User: The target is a MarR family DNA-binding transcriptional regulator from Alphaproteobacteria: MSILSPQNSIPDALPGPPFFGALLRVVWQHVRDRMLQAIHEAGFADFQEAHFAVFSFPLPDGMRPSELARQKRMSRQAVNYLLSQLEDLGYVERRAADGSDRRLVYLTPRGHEVVAAIFGCLRQLHEQWSKEVGKERFDDFVDVLKQLSTKAQEPTNR

The starting design is a 64-residue minibinder: GKETFEEFKKRFARENGITVSDINDELNTLLYSLHHAINTGKKSLEAKMREEIQFSLDQWFKSQ

Structure prediction before any mutation:
Amino acid sequence: MSILSPQNSIPDALPGPPFFGALLRVVWQHVRDRMLQAIHEAGFADFQEAHFAVFSFPLPDGMRPSELARQKRMSRQAVNYLLSQLEDLGYVERRAADGSDRRLVYLTPRGHEVVAAIFGCLRQLHEQWSKEVGKERFDDFVDVLKQLSTKAQEPTNR
Amino acid sequence: GKETFEEFKKRFARENGITVSDINDELNTLLYSLHHAINTGKKSLEAKMREEIQFSLDQWFKSQ
């Protein structure tokens, strides 16, 4: 079901259009739900929504848990809890890299299959929405998202 | 021996007319999974990764 379908129209009630932040939240929640569904349909039913907190871009691959905690703006305790769950479920493993005293987080073969499911879902959504709103309009939307995301990741605003 | 992931990324960049610094986190993840699939003989995963990588490259070139 597409978020843009007329059959799921937003109820009329409030003066003026929704603030764009609320629109972003709704669209992102739908994307996340579709990714989780795709992961489950690929055979990984034990992958849980909470795992997206650490299994998102950048993914844990040769990464220190402390670095992941910093990037995700989470406590080290919370990150280690979720990584341990993912390890127990067989999506990641921790092992020493050559020349390192600390164990790094790596994807397992099951983890790599989850990556495939996620990117496949994102491509399908891209193609679906491109068709629904028009290729040129959707390409423009993606370009705006790229510009905004690049600016948001800069150490200082330009 | 086998091509390391860093060597694989350099070759990929040359073959596609980009630099290693053009490889963002998303493409890097896809390339790591492809490298894994090739090295472990996982043909189904390899095909999936090549498809997603091509899509990612197409989007990157559009934005240039």

Where do they meet?

Model: Binder helix 2 lies against target loop residues F57, P58, L59 and D61, and against H112 and F119 on a helical surface. Binder helix 3 follows that surface past target H112, E113, A116, F119, R123 and H126, reaching D139. Every structure and outcome here is computed, with no binding measured. Each trial is compared with the incumbent, the best design so far.

User: Trial 1 is K48→N and F55→E in binder helix 3. K48 forms a salt bridge with target E113 and touches A116, while F55 rests on target R123 and H126. Which is predicted to bind more tightly, variant or incumbent?

Model: The incumbent. The variant cannot be placed reliably, so its contacts are unknown. Losing a charge pair and an aromatic surface could each hurt, but their effects are not separated.

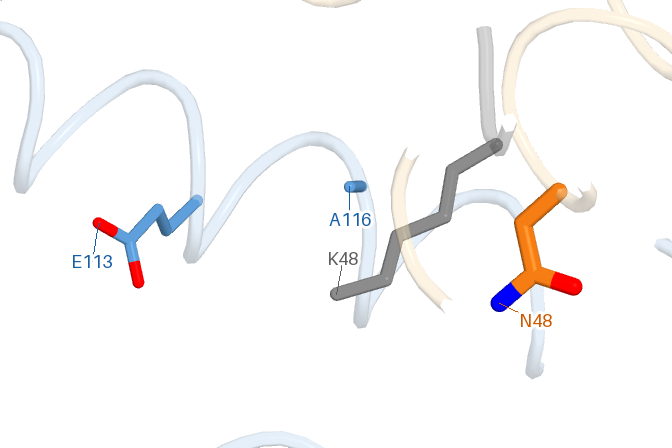
K48→N beside target E113 and A116, with the old side chain gray, the new one orange and target residues blue. The close-ups each come from a single predicted structure, whose polar contacts are dashed; only those that persist from model to model count as bonds in the text.

User: Trial 2 is L30→S and Y32→R in binder helix 2. L30 touches target F119, and Y32 lies against target D61 and H112. Is the variant predicted to strengthen or weaken binding?

Model: To weaken it, with no dependable pose. Serine may offer too little nonpolar surface for target F119, and any attraction between arginine and target D61 appears insufficient to compensate.

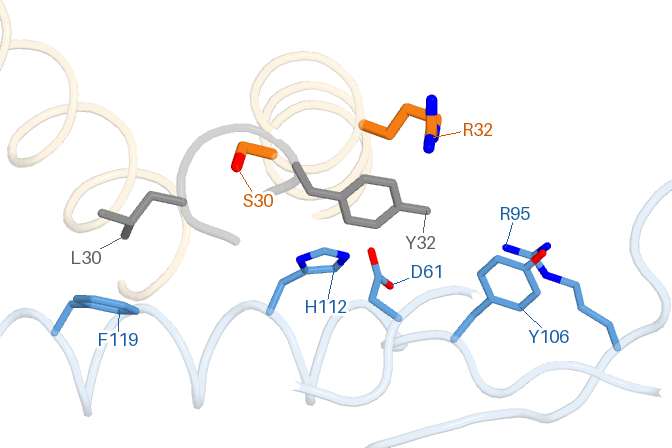
L30→S and Y32→R overlaid on the incumbent's pose, near target D61, H112 and F119.

User: Trial 3 is T29→V and L30→M. These helix 2 residues contact target L59 and F119, respectively. Should the pair be avoided?

Model: Not necessarily; predicted binding is about the same, so the incumbent stays. V29 meets target P58, V115 and F119, and M30 retains F119. Binder F5 and Y32 gain target P60, while Y32 loses D61. Similarly sized nonpolar side chains seem to rearrange the packing without improving it.

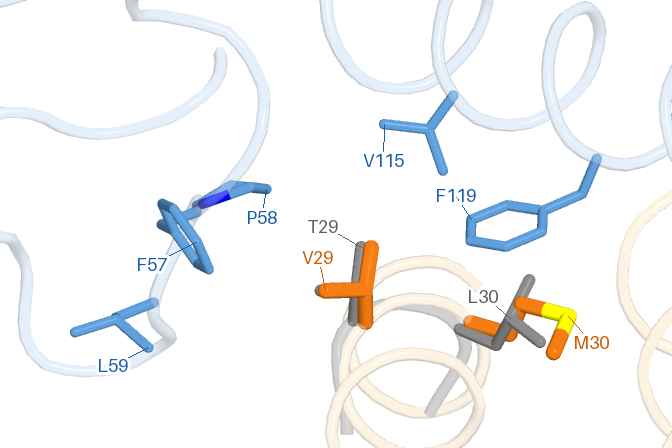
T29→V and L30→M with target F57, P58, L59, V115 and F119.

User: Trial 4 is H36→F in helix 2, where the histidine leans on target H112. Would the variant bind less well than the incumbent?

Model: No, it is predicted to bind better, and H36→F is carried forward. F36 keeps target H112 and adds P109. The phenyl ring probably suits the proline's nonpolar surface in this setting.

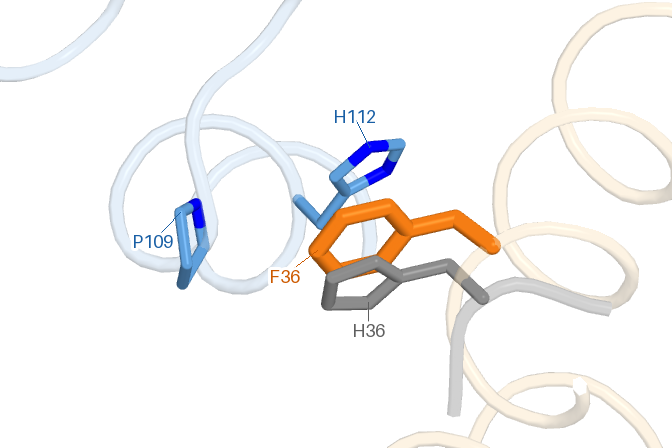
H36→F beside target P109 and H112.

User: Trial 5 is L30→F, Y32→L and S63→D. L30 meets target F119, Y32 meets target D61 and H112, and S63, ending helix 3, hydrogen-bonds to target K146. Which binds more tightly, variant or incumbent?

Model: The incumbent, by a wide predicted margin, and the variant's position is uncertain. Aspartate could in principle pair with target K146, but crowding at binder position 30 or altered packing at 32 might outweigh that.

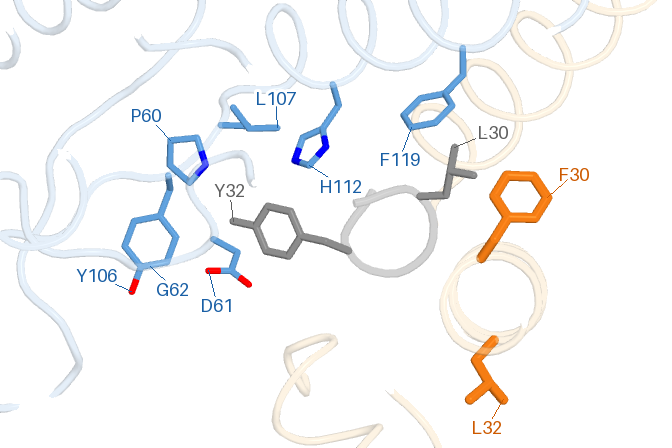
L30→F and Y32→L overlaid on the incumbent's pose, near target D61, H112 and F119.

User: Trial 6 is E52→Y and K62→G in helix 3. E52 touches target F119 and pairs with R123; K62 pairs with target D139, close to the like-charged K135. Is binding predicted to strengthen or weaken?

Model: To weaken greatly, leaving no trustworthy arrangement. Both mutations remove a salt bridge partner, and glycine tends to destabilize helices, so either could be responsible.

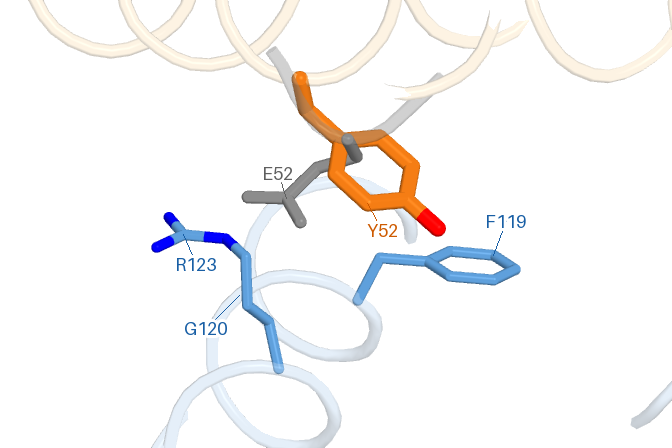
E52→Y overlaid on the incumbent's pose, near target F119, G120 and R123.

User: Trial 7 is L30→T alone, replacing the leucine against target F119. Should it be avoided?

Model: Yes, predicted binding drops sharply, and the new contacts cannot be assigned. Threonine is shorter, more polar and less suited to helices. Since methionine is tolerated in trial 3, this position probably needs a longer, adaptable nonpolar side chain.

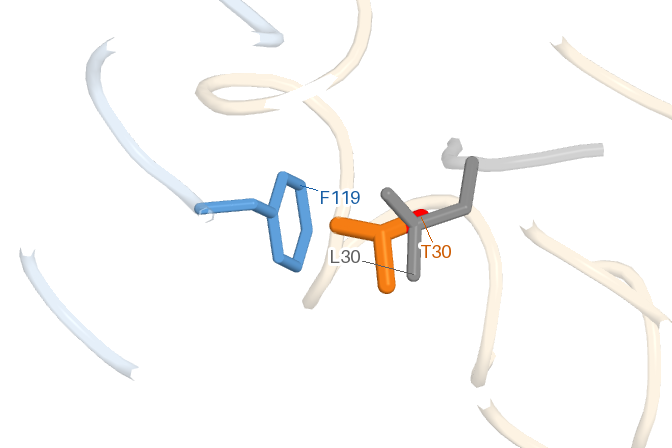
L30→T overlaid on the incumbent's pose, near target F119.

User: Trial 8 is L45→R in helix 3, where the leucine sits against target H112. Would this bind less well than the incumbent?

Model: Yes, far less well in the prediction, which settles on no clear pose. A long, charged arginine may fit poorly where leucine supplies compact nonpolar packing, even with the acidic target E113 nearby.

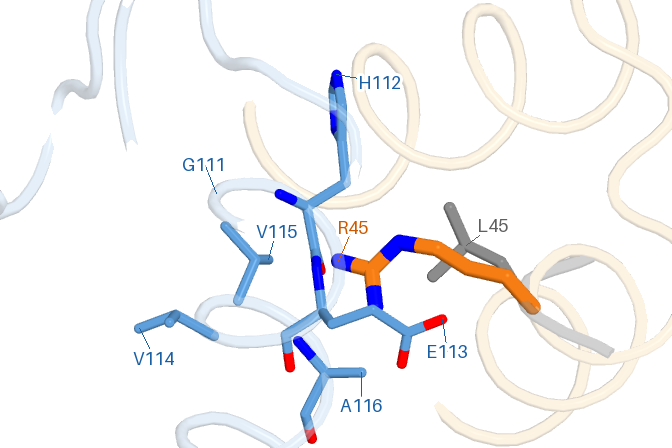
L45→R overlaid on the incumbent's pose, near target H112, E113 and A116.

User: Trial 9 is T29→S and Y32→R. In the incumbent, T29 nestles among target F57, L59 and F119, while Y32 contacts target D61 and H112. Which design binds more tightly?

Model: The incumbent is predicted to bind far more tightly, and the variant's placement is unresolved. Serine lacks a methyl group that may help fill that nonpolar patch. Y32→R now appears in two losing variants, though never alone.

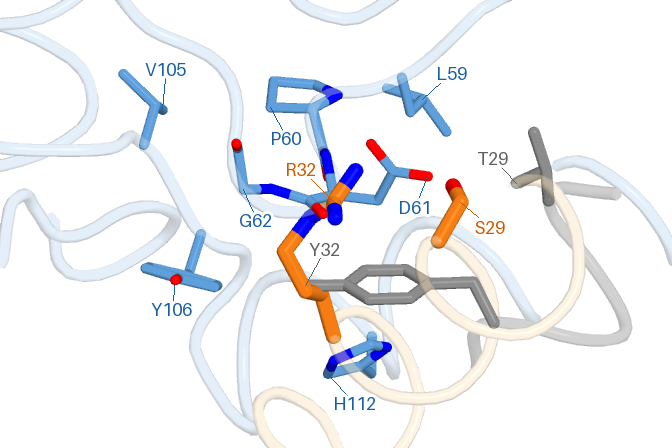
T29→S and Y32→R overlaid on the incumbent's pose, near target L59, D61 and H112.

User: Trial 10 is L30→M, Y32→S and F36→H. L30 touches target F119, Y32 touches target D61 and H112, and F36 touches target P109 and H112. Is this predicted to strengthen or weaken binding?

Model: To weaken it substantially, with no reliable view of the interface. Changing both rings beside target H112 while also altering position 30 may loosen helix 2's packing, but no single mutation can be blamed.

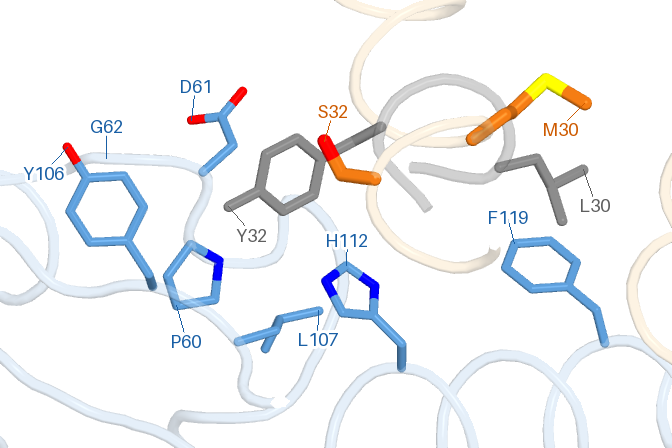
Y32→S and L30→M overlaid on the incumbent's pose, near target D61, H112 and F119.

User: Trial 11 is N28→R, Y32→Q and S33→Y in helix 2. N28 grazes target D61, Y32 rests on target D61 and H112, and S33 hydrogen-bonds to that histidine. Should this combination be avoided?

Model: Yes, computed binding falls steeply, and the geometry is uncertain. Tyrosine may be too large for the space where S33 makes its hydrogen bond, although the other mutations could contribute.

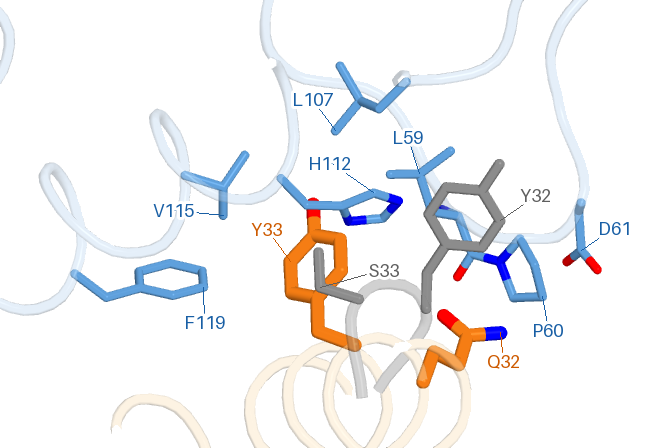
S33→Y and Y32→Q with target L59, D61, H112 and V115.

User: Trial 12 is Q59→E, K62→L and S63→N in helix 3. Q59 and S63 hydrogen-bond to target H126 and K146, respectively, and K62 pairs with target D139. Would the variant bind less well?

Model: Yes, it is expected to bind much less well, and no convincing pose emerges. Removing a positive charge and adding a negative one may suit the area around target D139 poorly, and both hydrogen bonds could be disturbed.

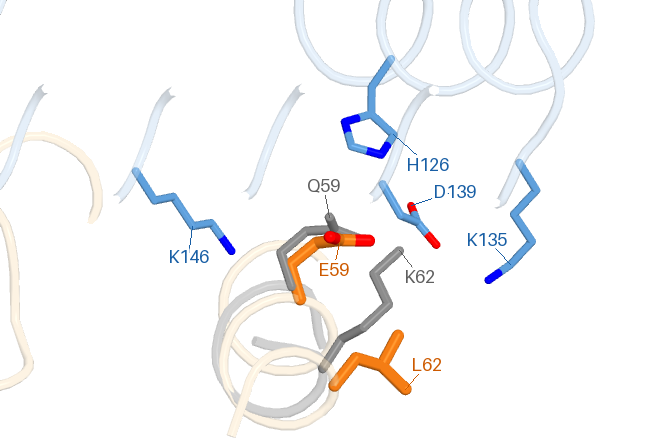
Q59→E and K62→L overlaid on the incumbent's pose, near target H126, K135, D139 and K146.

User: Trial 13 is E26→I in helix 2, where the glutamate lies against target F57 and F119. Which binds more tightly, variant or incumbent?

Model: The prediction strongly favors the incumbent and leaves the variant's contacts undetermined. The old contacts do not explain this, since isoleucine should suit aromatic neighbors. Perhaps glutamate's unbranched stem and polar tip fit better here.

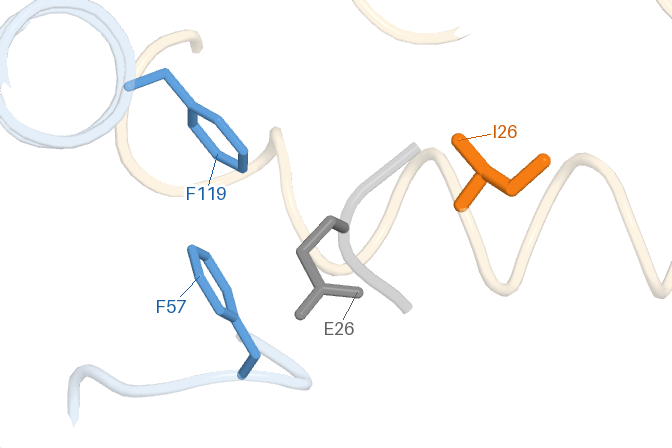
E26→I overlaid on the incumbent's pose, near target F57 and F119.

User: Trial 14 is L30→Y, E52→Y and K62→E. L30 and E52 both touch target F119, while E52 and K62 form salt bridges with target R123 and D139, respectively. Is binding predicted to strengthen or weaken?

Model: To weaken severely, without a credible pose. Two tyrosines might crowd target F119, the bridge to R123 loses its acid, and binder E62 could repel target D139.

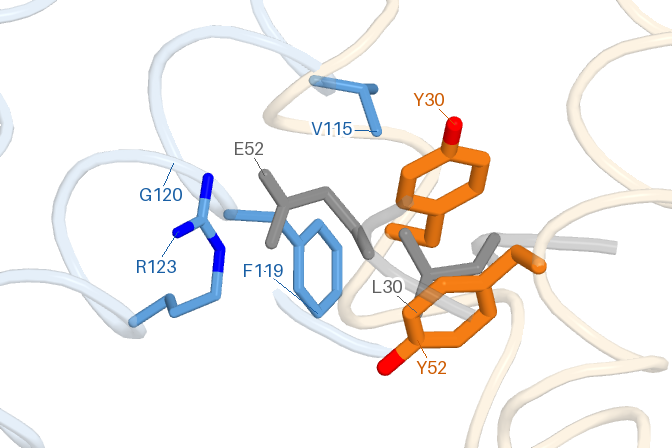
E52→Y and L30→Y overlaid on the incumbent's pose, near target V115, F119 and R123.

User: Trial 15 is F36→A, M49→E and E52→Q. F36 contacts target P109 and H112, M49 in helix 3 covers target A116, and E52 meets target F119 and R123. Should these be avoided?

Model: As a set, yes; modelled binding drops heavily and the binder's location is unclear. Plausible costs include losing a ring, placing a charge against nonpolar target A116, and removing the salt bridge to target R123.

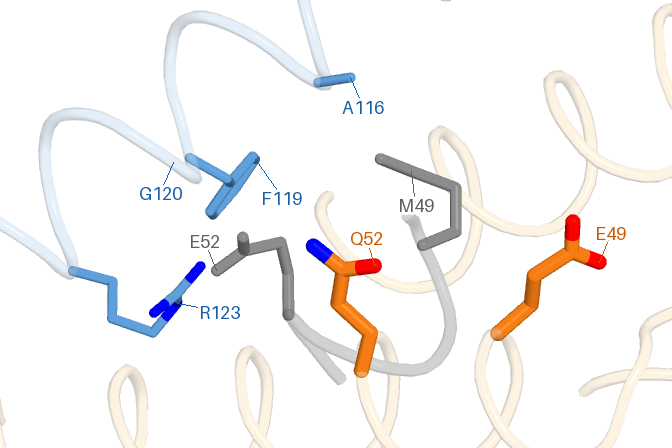
E52→Q and M49→E overlaid on the incumbent's pose, near target A116, F119 and R123.

User: Trial 16 is E51→K and K62→R in helix 3. E51 forms a salt bridge with target R123, and K62 forms one with target D139, near K135. Would this bind less well than the incumbent?

Model: No, it is predicted to bind better, and both mutations are carried forward. R62 bridges target D139 and D143, although it approaches the positive K146. K51 still touches target R123, now with like charges adjacent. Arginine's broad charged group reaching both acids plausibly explains the gain, but neither mutation is tested alone.

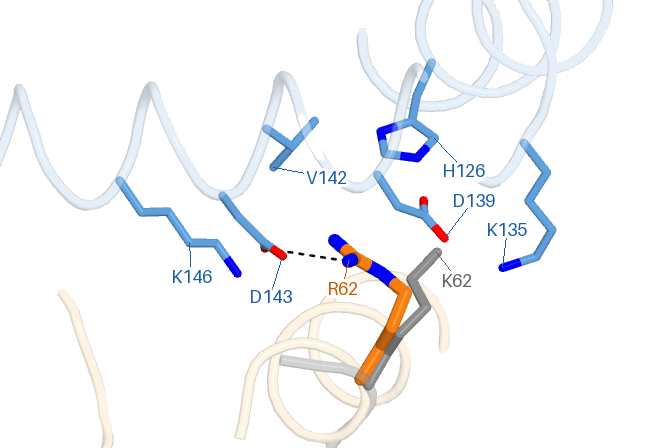
K62→R with target K135, D139, D143 and K146.

User: Trial 17 is Y32→S, F36→H and K42→N. Y32 lies on target D61 and H112, F36 lies on target P109 and H112, and K42, in a binder loop, has no steady target contact. Which binds more tightly, variant or incumbent?

Model: The variant is predicted to, and it becomes the incumbent. S32 hydrogen-bonds to target D61, H36 keeps target P109 and H112, and N42 just brushes target E113. Binder T29 gains packing against target V115 and F119, suggesting that helix 2 settles more snugly.

Y32→S and F36→H also appear in the much poorer trial 10, there with L30→M and without K42→N, E51→K or K62→R. Their effect probably depends on the surrounding sequence, though the contacts do not reveal which difference matters.

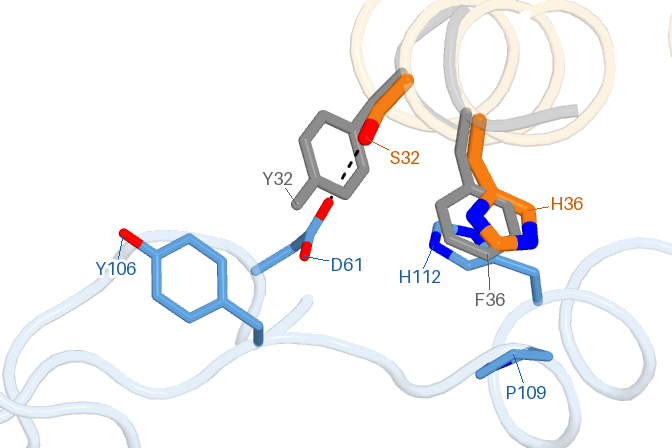
Y32→S and F36→H with target D61, Y106, P109 and H112.

User: Which design is best overall?

Model: The trial 17 design, predicted to bind far better than the start, with a confidently modelled interface. It carries Y32→S, K42→N, E51→K and K62→R, with position 36 back to histidine.

Its sequence is: GKETFEEFKKRFARENGITVSDINDELNTLLSSLHHAINTGNKSLEAKMRKEIQFSLDQWFRSQ

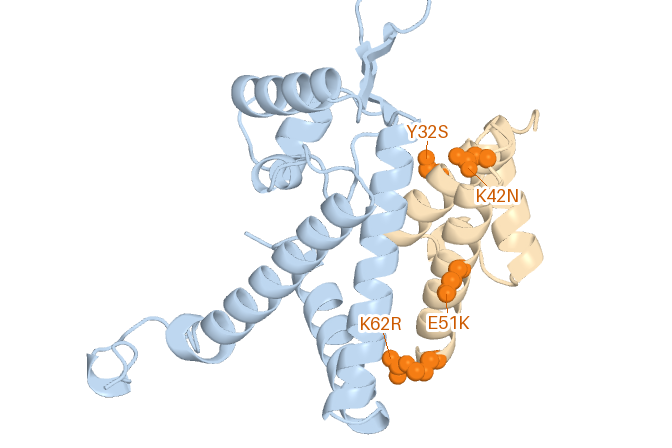
The final complex, with the target pale blue, the binder pale orange and side chains that differ from the start as orange spheres.

User: What does this target want from a binder?

Model: The predictions favor closely fitted packing around target F119 and H112. Single mutations give the clearest evidence, supporting binder E26 and L30 against F119 and binder L45 against H112. Threonine or valine at binder position 29 suits the neighboring nonpolar patch, and small S33 hydrogen-bonds to target H112. Position 36 takes a ring, either phenylalanine or histidine depending on context, and serine at 32 can engage target D61 in the final sequence.

Along helix 3, the evidence comes mostly from combined mutations. It favors binder K48 opposite target E113, E52 opposite target R123, and R62 opposite target D139 and D143. Nonpolar M49 covers target A116, and F55 rests on target R123 and H126. Binder position 51 need not be acidic, at least alongside R62.

The predictions argue against isoleucine at 26, threonine at 30 and arginine at 45. With less certainty, they also disfavor aromatic bulk at 30 or 33, acids at 49 or 55, and losing the negative charge at 52 or the positive charge at 62.